A tryptophan, with its broad double ring, sits in a loop on our target, the peptide methionine sulfoxide reductase MsrB. The same site holds phenylalanines, arginines and aspartates. What should a binder offer a surface that is part greasy and part charged?

Here is the target: MQKLILMSSVLLLVACSGNSQNKTSKKNAMSDTVKMINRTEEEWKKILTPEQYHVLREKGTDRPFTGKYYLNKEKGVYNCAACGNELFTSDMKFDSDCGWPSFDKEIEGGKIKKQVDRTYGMIRTEIICAKCGSHLGHLFDDGPTATGQRYCVNSTSVDFNKK

Here is the starting binder, a 118-residue nanobody: QVKLEESGGGLVQAGGSLRLSCAASGSIYHIRYMGWFRQAPGKEREFVADIMFDGNNKYYADSVKGRFTIYRDNYKNTVYLQMNSLKPEDTAVYYCNALSRENLKTYWGQGTQVTVSS

Folding the sequences together gives this model.
Amino acid sequence: MQKLILMSSVLLLVACSGNSQNKTSKKNAMSDTVKMINRTEEEWKKILTPEQYHVLREKGTDRPFTGKYYLNKEKGVYNCAACGNELFTSDMKFDSDCGWPSFDKEIEGGKIKKQVDRTYGMIRTEIICAKCGSHLGHLFDDGPTATGQRYCVNSTSVDFNKK
Amino acid sequence: QVKLEESGGGLVQAGGSLRLSCAASGSIYHIRYMGWFRQAPGKEREFVADIMFDGNNKYYADSVKGRFTIYRDNYKNTVYLQMNSLKPEDTAVYYCNALSRENLKTYWGQGTQVTVSS
């Protein structure tokens, strides 16, 4: 528990140092060339519901325990609700008592970007859709499965597509 | 570490009122959500009401809307559930719940019994 908490804090601090993950020449150079969807916030407002806009674009958070995918056990794929990017599959999902859908890994291929979140006097790892930059939630190093990771994701940030 | 201490349960006649309290202590700096759930014998735990501290946003289960009111005391880190017009179907163990924004982990109290006699 202390090790996981320290790993999470150290990861965030390292990401903010001079040669952080955001500034590493190898990753940053490749990430800097990845195309993102260029859409204005007014265009996003026309596409997204007010609730979706608040969560995806304004970094809002669903109420815990009430999201429609919190207890979802159906087989399928979770896509970014803003742009359709494939983020997680149902077999990555695990039951969590944190009040939001939780996943222990992401679909491979750089689908999710991680960045430092310094809001509320905390250092946490924010996860965003790599394609459109929309807010998905946060990543923690306290996951119960072999990956040790917990992607804590707003239901409003994703659409579920049955297999 | 967060500890939740519930109080205010008891026996009351139908139509009566009770006020439940939940006091949070310990590492409470990042607690930004508190809520109430209940569990009747032989049933699953169900949502009753909650409050998100940012914006003071409150929400109620349909079965308690208009009868129950959740509110918090900013100075005491305490959340209350005022329960009016109680019915026998409100009989349950009531659990307080809190969520830390820092790690998105939840904490539960031990529960307090509410019994509504007809």

Every structure and outcome we discuss is computed, and none has been checked by experiment. Residues are numbered sequentially along each chain, without an antibody numbering scheme.

In the starting model, the binder's CDR3 loop lays Leu99 and Leu104 against that tryptophan, the target's Trp100. CDR2 gathers around the target's Arg63, while CDR1 reaches its Pro64, Phe65 and Met122. Each variant mutates the best binder so far, called the current lead, and is compared with it.

## Variant 1: Positions 59 and 104

If Tyr59Phe and Leu104Ile were made, would binding to the target suffer?

Result: Yes, binding is predicted to suffer. In the current lead, Tyr59 of CDR2 rests on the target's Arg63, and Leu104 of CDR3 fits against the target's Trp100, Phe140 and Cys152. Removing a hydroxyl and moving a branch both look conservative, yet the variant has no reliable modelled pose, so we cannot say which mutation matters.

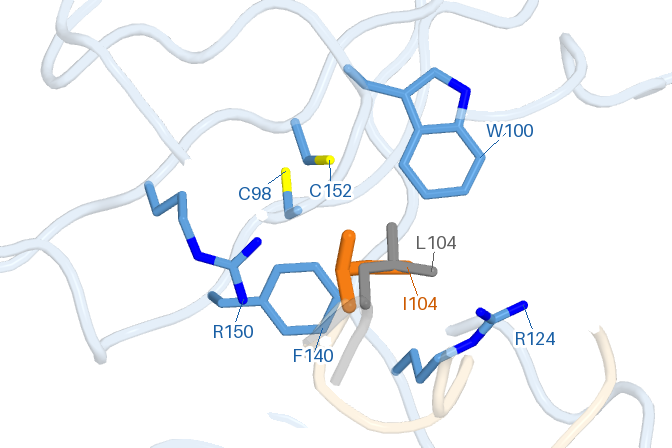
Leu104Ile is laid onto the earlier design's pose, with the old side chain gray, the new one orange and target residues, including Trp100, Phe140 and Cys152, blue. Each close-up shows one of several predicted models, with close polar atoms joined by dashes; the discussion ignores those that don't recur across predictions.

## Variant 2: Positions 59 and 103

Is binding lost with Tyr59Trp and Asn103Asp?

Result: Yes, predicted binding declines sharply. Tryptophan puts a larger ring where tyrosine meets the target's Arg63. Aspartate adds a charge in CDR3, where Asn103 makes a backbone hydrogen bond to the target's Arg150. An acid near an arginine may sound attractive, but no trustworthy pose emerges to support such a pairing.

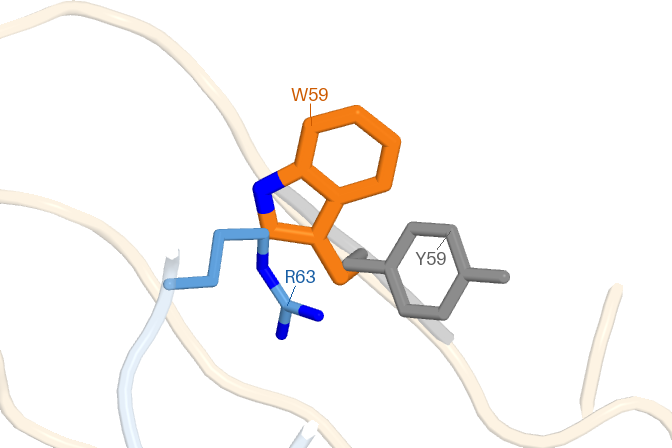
Tyr59Trp is overlaid on the earlier design's pose beside the target's Arg63.

## Variant 3: Positions 59 and 97

Would Tyr59Glu and Asn97Ile disrupt binding to the target?

Result: No, modelled binding looks undisturbed. The binder's Glu59 still leans on the target's Arg63, without forming a salt bridge, and Ile97 in CDR3 touches the target's Phe65 just as asparagine does. Both contacts survive a change of chemistry, which may explain the even outcome. The starting design remains the current lead.

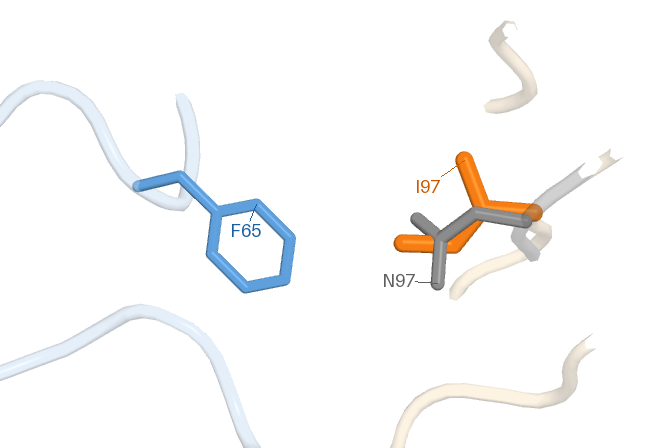
Asn97Ile is shown with the target's Phe65.

## Variant 4: Positions 99 and 103

If we made Leu99Phe and Asn103Ser, would binding suffer?

Result: Yes, it is expected to suffer badly. The current lead's Leu99 lies against the target's Trp100, and its Asn103 bonds through the backbone to the target's Arg150. A rigid phenyl ring may be too bulky beside the tryptophan, but the variant cannot be placed with confidence, and the serine could also be responsible.

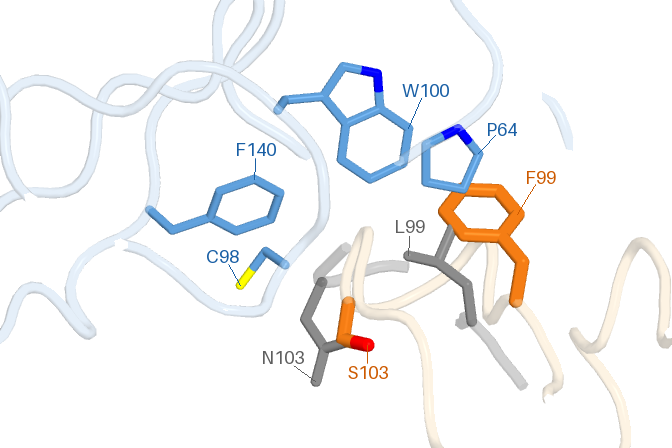
Leu99Phe and Asn103Ser appear with the target's Pro64, Cys98, Trp100 and Phe140.

## Variant 5: Positions 103 and 104

Is binding lost with Asn103Tyr and Leu104Gln?

Result: Yes, computed binding declines. Tyrosine adds bulk at the CDR3 position that bonds to the target's Arg150, while glutamine brings a polar amide where leucine meets the target's Trp100, Phe140 and Cys152. An amide plausibly suits that greasy patch poorly, though we have no dependable pose to check.

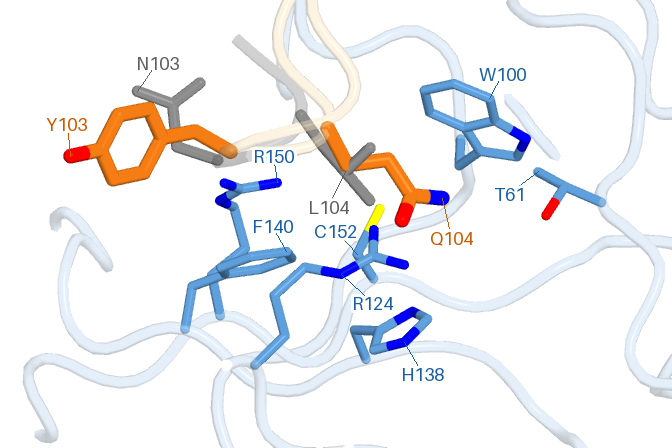
Leu104Gln and Asn103Tyr are drawn with target residues including Trp100, Phe140, Arg150 and Cys152.

## Variant 6: Positions 104 and 106

Would Leu104Val and Thr106Lys disrupt binding?

Result: Yes, predicted binding is severely disrupted. In the current lead, Thr106 of CDR3 nestles against the target's Phe65, Asp97 and Cys98 and hydrogen bonds to the backbone of that aspartate. Lysine may be too long for this niche, and valine too short to reach the target's Trp100 and Phe140 as leucine does. The variant's placement is too uncertain to settle either idea.

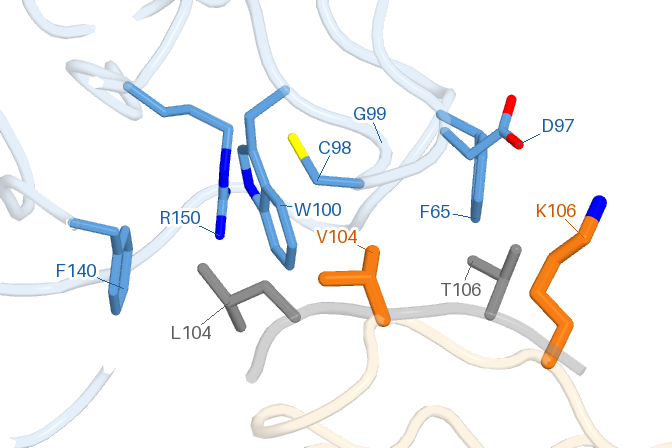
Leu104Val and Thr106Lys are shown with target residues including Phe65, Asp97, Trp100 and Phe140.

## Variant 7: Positions 59 and 104 revisited

If Tyr59Trp and Leu104Ile were made together, would binding suffer?

Result: Yes, modelled binding suffers greatly. No credible pose shows what replaces the tyrosine's contact with the target's Arg63 or the leucine's with its aromatic patch. Notice, though, that this binder differs from Variant 1 only at position 59. Its larger setback suggests that tryptophan is less welcome there than phenylalanine.

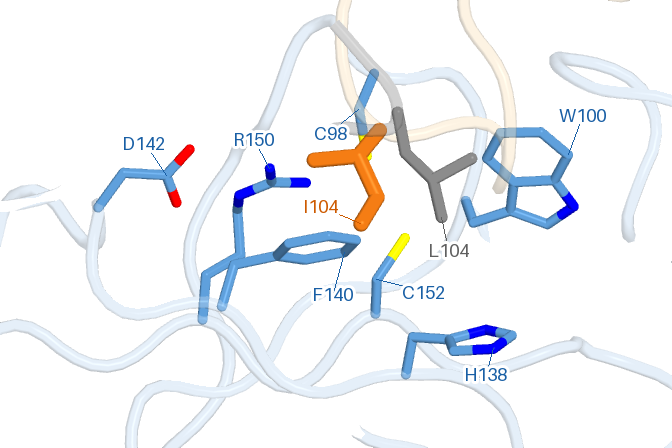
Leu104Ile is superimposed on the earlier design's pose among target residues including Trp100, Phe140 and Cys152.

## Variant 8: Positions 103 and 106

Is binding lost with Asn103Asp and Thr106Val?

Result: Yes, binding is predicted to decline. Valine has threonine's shape but lacks its hydroxyl, so it probably gives up the hydrogen bond to the backbone of the target's Asp97. Aspartate again alters the position that bonds to the target's Arg150. With the pose unresolved, we cannot divide the blame.

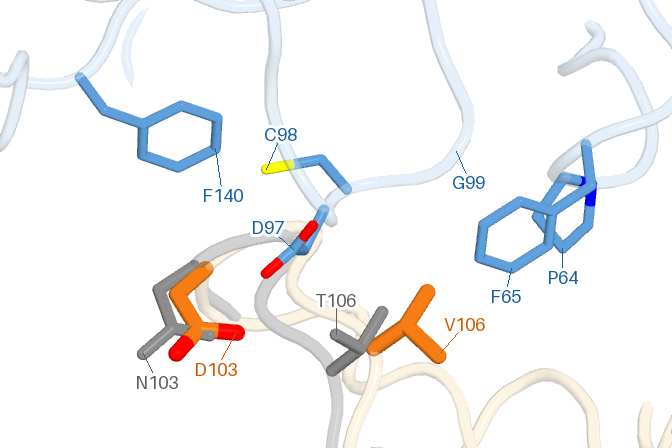
Thr106Val and Asn103Asp appear with target residues including Phe65, Asp97, Cys98 and Phe140.

## Variant 9: Positions 57 and 99

Would Asn57Ser and Leu99Ile disrupt binding to the target?

Result: No, they enhance predicted binding. Asn57 in CDR2 has no consistent contact with the target, whereas the smaller serine hydrogen bonds to the target's Arg63 through both backbone and side chain. Ile99 keeps the contact with the target's Trp100 and adds its Pro64 and Phe65, perhaps because isoleucine branches nearer the backbone.

Elsewhere, the binder's Tyr59 picks up the target's Thr66, while its Asn97 and Thr106 let go of the target's Phe65 and Cys98, respectively. Either mutation could supply the gain, and both carry forward in the new current lead.

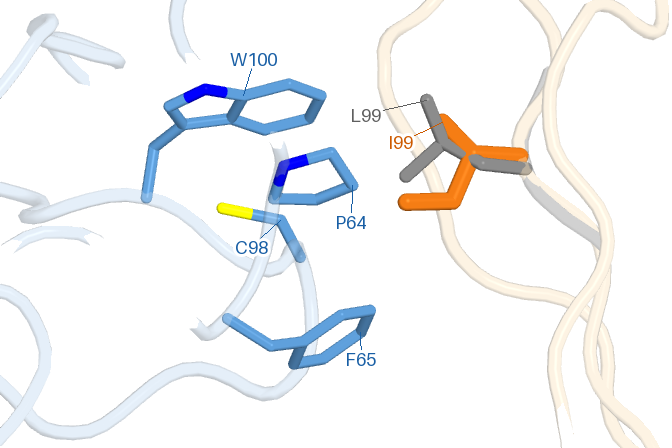
Leu99Ile is shown with the target's Pro64, Phe65, Cys98 and Trp100.

## Variant 10: Positions 33 and 105

If we made Tyr33Val and Lys105Asn, would binding suffer?

Result: Yes, computed binding suffers heavily. The current lead's Tyr33, in CDR1, covers the target's Pro64 and Phe65, and its Lys105, in CDR3, forms a salt bridge with the target's Asp142. Valine lacks the ring and asparagine lacks the charge. Either loss could matter, although the variant yields no firm pose to inspect.

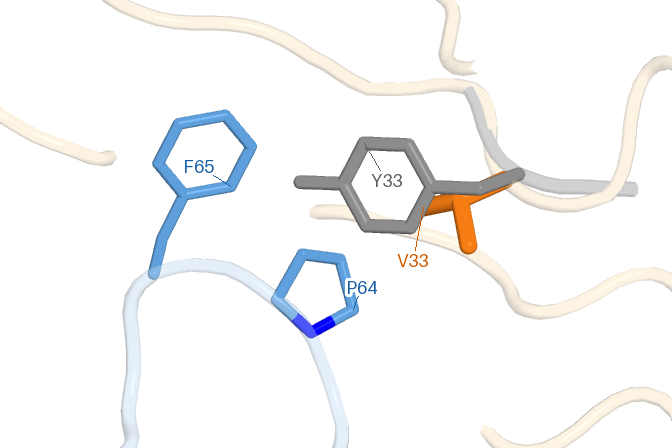
Tyr33Val is laid onto the earlier design's pose beside the target's Pro64 and Phe65.

## Variant 11: Another pair at 59 and 104

Is binding lost with Tyr59Gln and Leu104Met?

Result: No, predicted binding improves. Gln59 stays against the target's Arg63 but gives up tyrosine's contact with its Thr66. Met104 retains the target's Trp100 and Phe140, loses its Cys152 in this model, and gains a backbone hydrogen bond to its Arg150.

Why might methionine suit a position where variants with isoleucine, valine and glutamine fall behind? It is both hydrophobic and unbranched, which may let the loop settle against the rings. We cannot separate its effect from that of Gln59, and both mutations join the current lead.

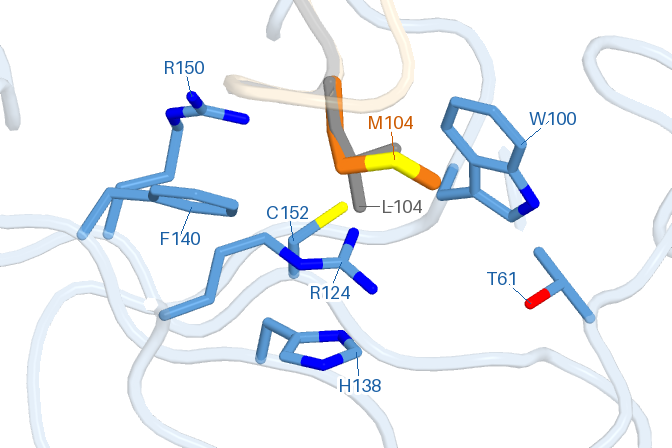
Leu104Met is drawn with target residues including Trp100, Phe140, Arg150 and Cys152.

## Variant 12: Positions 105 and 106

Would Lys105Arg and Thr106Ser disrupt binding?

Result: No, they are predicted to enhance it. Arg105 preserves the salt bridge to the target's Asp142, although it also brings a positive charge close to the target's Arg150. Ser106 keeps a small hydroxyl and the hydrogen bond to the backbone of the target's Asp97. The binder's Asn97 also regains the target's Phe65. These modest shifts do not fully explain the gain, but both mutations pass into the current lead.

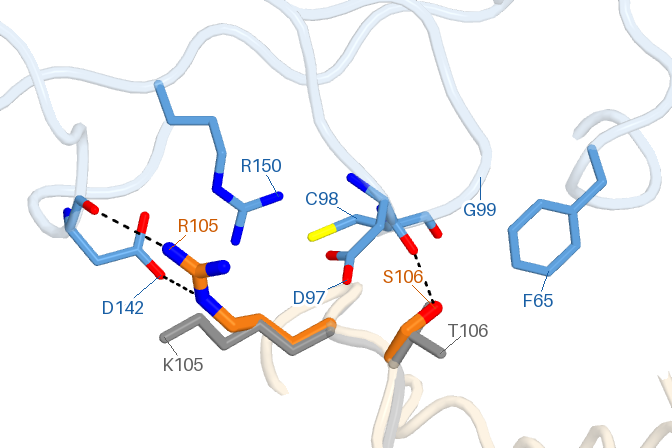
Thr106Ser and Lys105Arg appear with target residues including Asp97, Asp142 and Arg150.

## Variant 13: Positions 59 and 103 revisited

If Gln59Tyr and Asn103Phe were made, would binding suffer?

Result: Yes, it is expected to suffer. The restored tyrosine only grazes the target's Arg63, while Phe103 keeps the backbone bond to the target's Arg150. The binder's Met52 and Ser106 gain packing against the target's Pro64 and Asp97, respectively, but its framework Trp108 leaves the target's Phe65. The lost packing may outweigh the new, and the current lead stands.

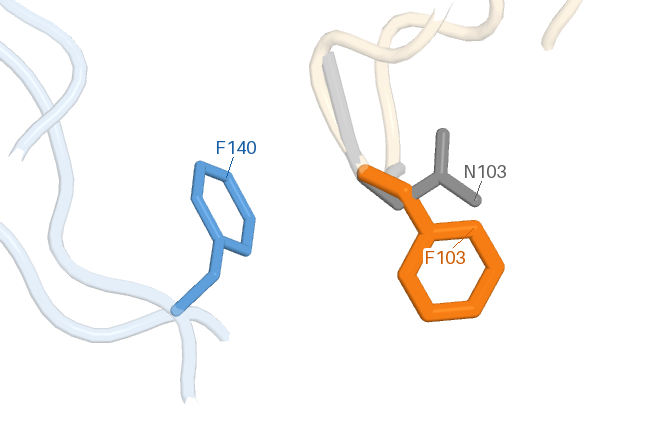
Asn103Phe is shown with the target's Phe140.

## Variant 14: Positions 33 and 97

Is binding lost with Tyr33Arg and Asn97Ser?

Result: Yes, modelled binding declines steeply. Arg33 still reaches the target's Pro64 but no longer its Phe65, and Ser97 falls away from that same ring. The binder's Ser57 also loses its backbone bond to the target's Arg63. Uncovering the phenylalanine is a likely cost, consistent with the setback in Variant 10, which also replaces Tyr33.

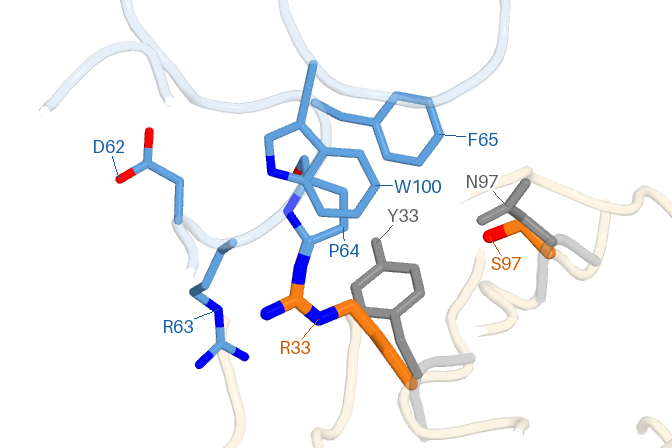
Tyr33Arg and Asn97Ser are drawn with target residues including Arg63, Pro64 and Phe65.

## Variant 15: Positions 50 and 102

Would Asp50Glu and Glu102Asp disrupt binding?

Result: Yes, predicted binding is badly disrupted, even with both charges conserved. Glu50 in CDR2 keeps the salt bridge to the target's Arg63 and now presses against it, while Asp102 in CDR3 still touches the target's Met122. However, that arginine loses its packing with the binder's Met52 and its backbone bond with the binder's Ser57. The longer acid may unsettle its neighbours, though neither mutation is tested alone.

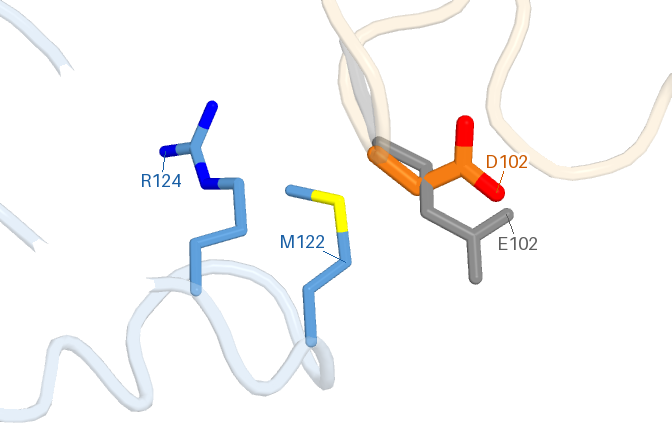
Glu102Asp appears with the target's Met122 and Arg124.

## Variant 16: Positions 30 and 102

If we made His30Ile and Glu102Tyr, would binding suffer?

Result: Yes, computed binding suffers severely. Ile30 in CDR1 drops histidine's contact with the target's Met122, while Tyr102 holds that methionine and adds the target's Tyr120. Other contacts shift as well. The binder's Tyr33 trades the target's Phe65 for Arg63, and its Phe47 and Gln59 engage the target's Thr66. The target's Arg63 again loses the binder's Met52 and the Ser57 backbone bond. The new contacts apparently fail to make up for the displaced ones.

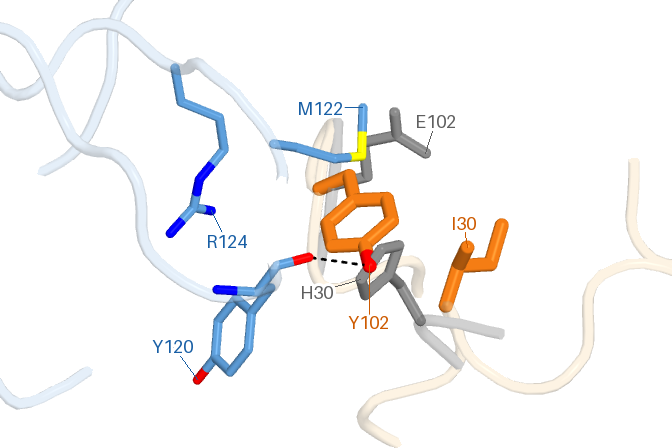
Glu102Tyr and His30Ile are shown with the target's Tyr120, Met122 and Arg124.

## What does this target want?

The best design overall is Variant 12, which carries Asn57Ser, Tyr59Gln, Leu99Ile, Leu104Met, Lys105Arg and Thr106Ser. Its interface is modelled with confidence, and it is predicted to bind far better than the starting design.

Here is its sequence: QVKLEESGGGLVQAGGSLRLSCAASGSIYHIRYMGWFRQAPGKEREFVADIMFDGNSKQYADSVKGRFTIYRDNYKNTVYLQMNSLKPEDTAVYYCNAISRENMRSYWGQGTQVTVSS

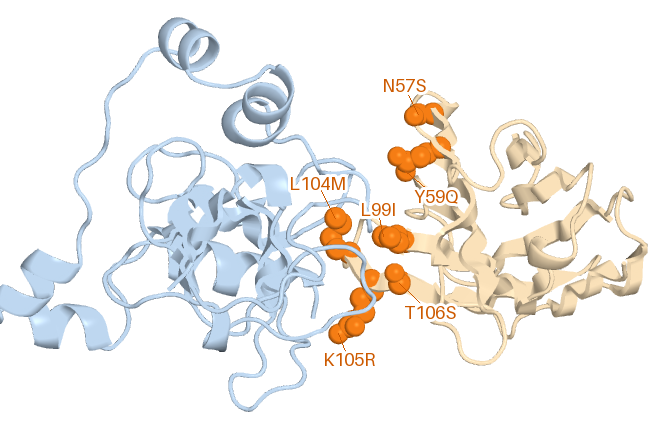
The whole final complex shows the target in pale blue and the binder in pale orange, with side chains that differ from the start as orange spheres.

The predictions favor well-fitted hydrophobic cover for the target's rings. That means the binder's aromatic Tyr33 on the target's Pro64 and Phe65, a branched Ile99 spanning those residues and the target's Trp100, and a flexible Met104 against the target's Trp100, Phe140 and, in the final model, Cys152.

Around the target's Arg63, they favor a short acid at binder position 50, methionine at 52, a small hydrogen-bonding serine at 57 and glutamine at 59. In CDR3, they favor a positive charge at 105 for the target's Asp142 and a small hydroxyl at 106 for the backbone of the target's Asp97. They also support keeping the binder's His30 and Glu102 on the target's Met122, and its Asn103 beside the target's Arg150.

Because the mutations come in pairs, advice on any single position is an inference. With that caution, the predictions argue against tryptophan at binder position 59, phenylalanine at 99, and isoleucine, valine or glutamine at 104. They also warn against mutations that strip the binder's Tyr33 from the target's Phe65 or loosen CDR2's hold on the target's Arg63, however conservative they look.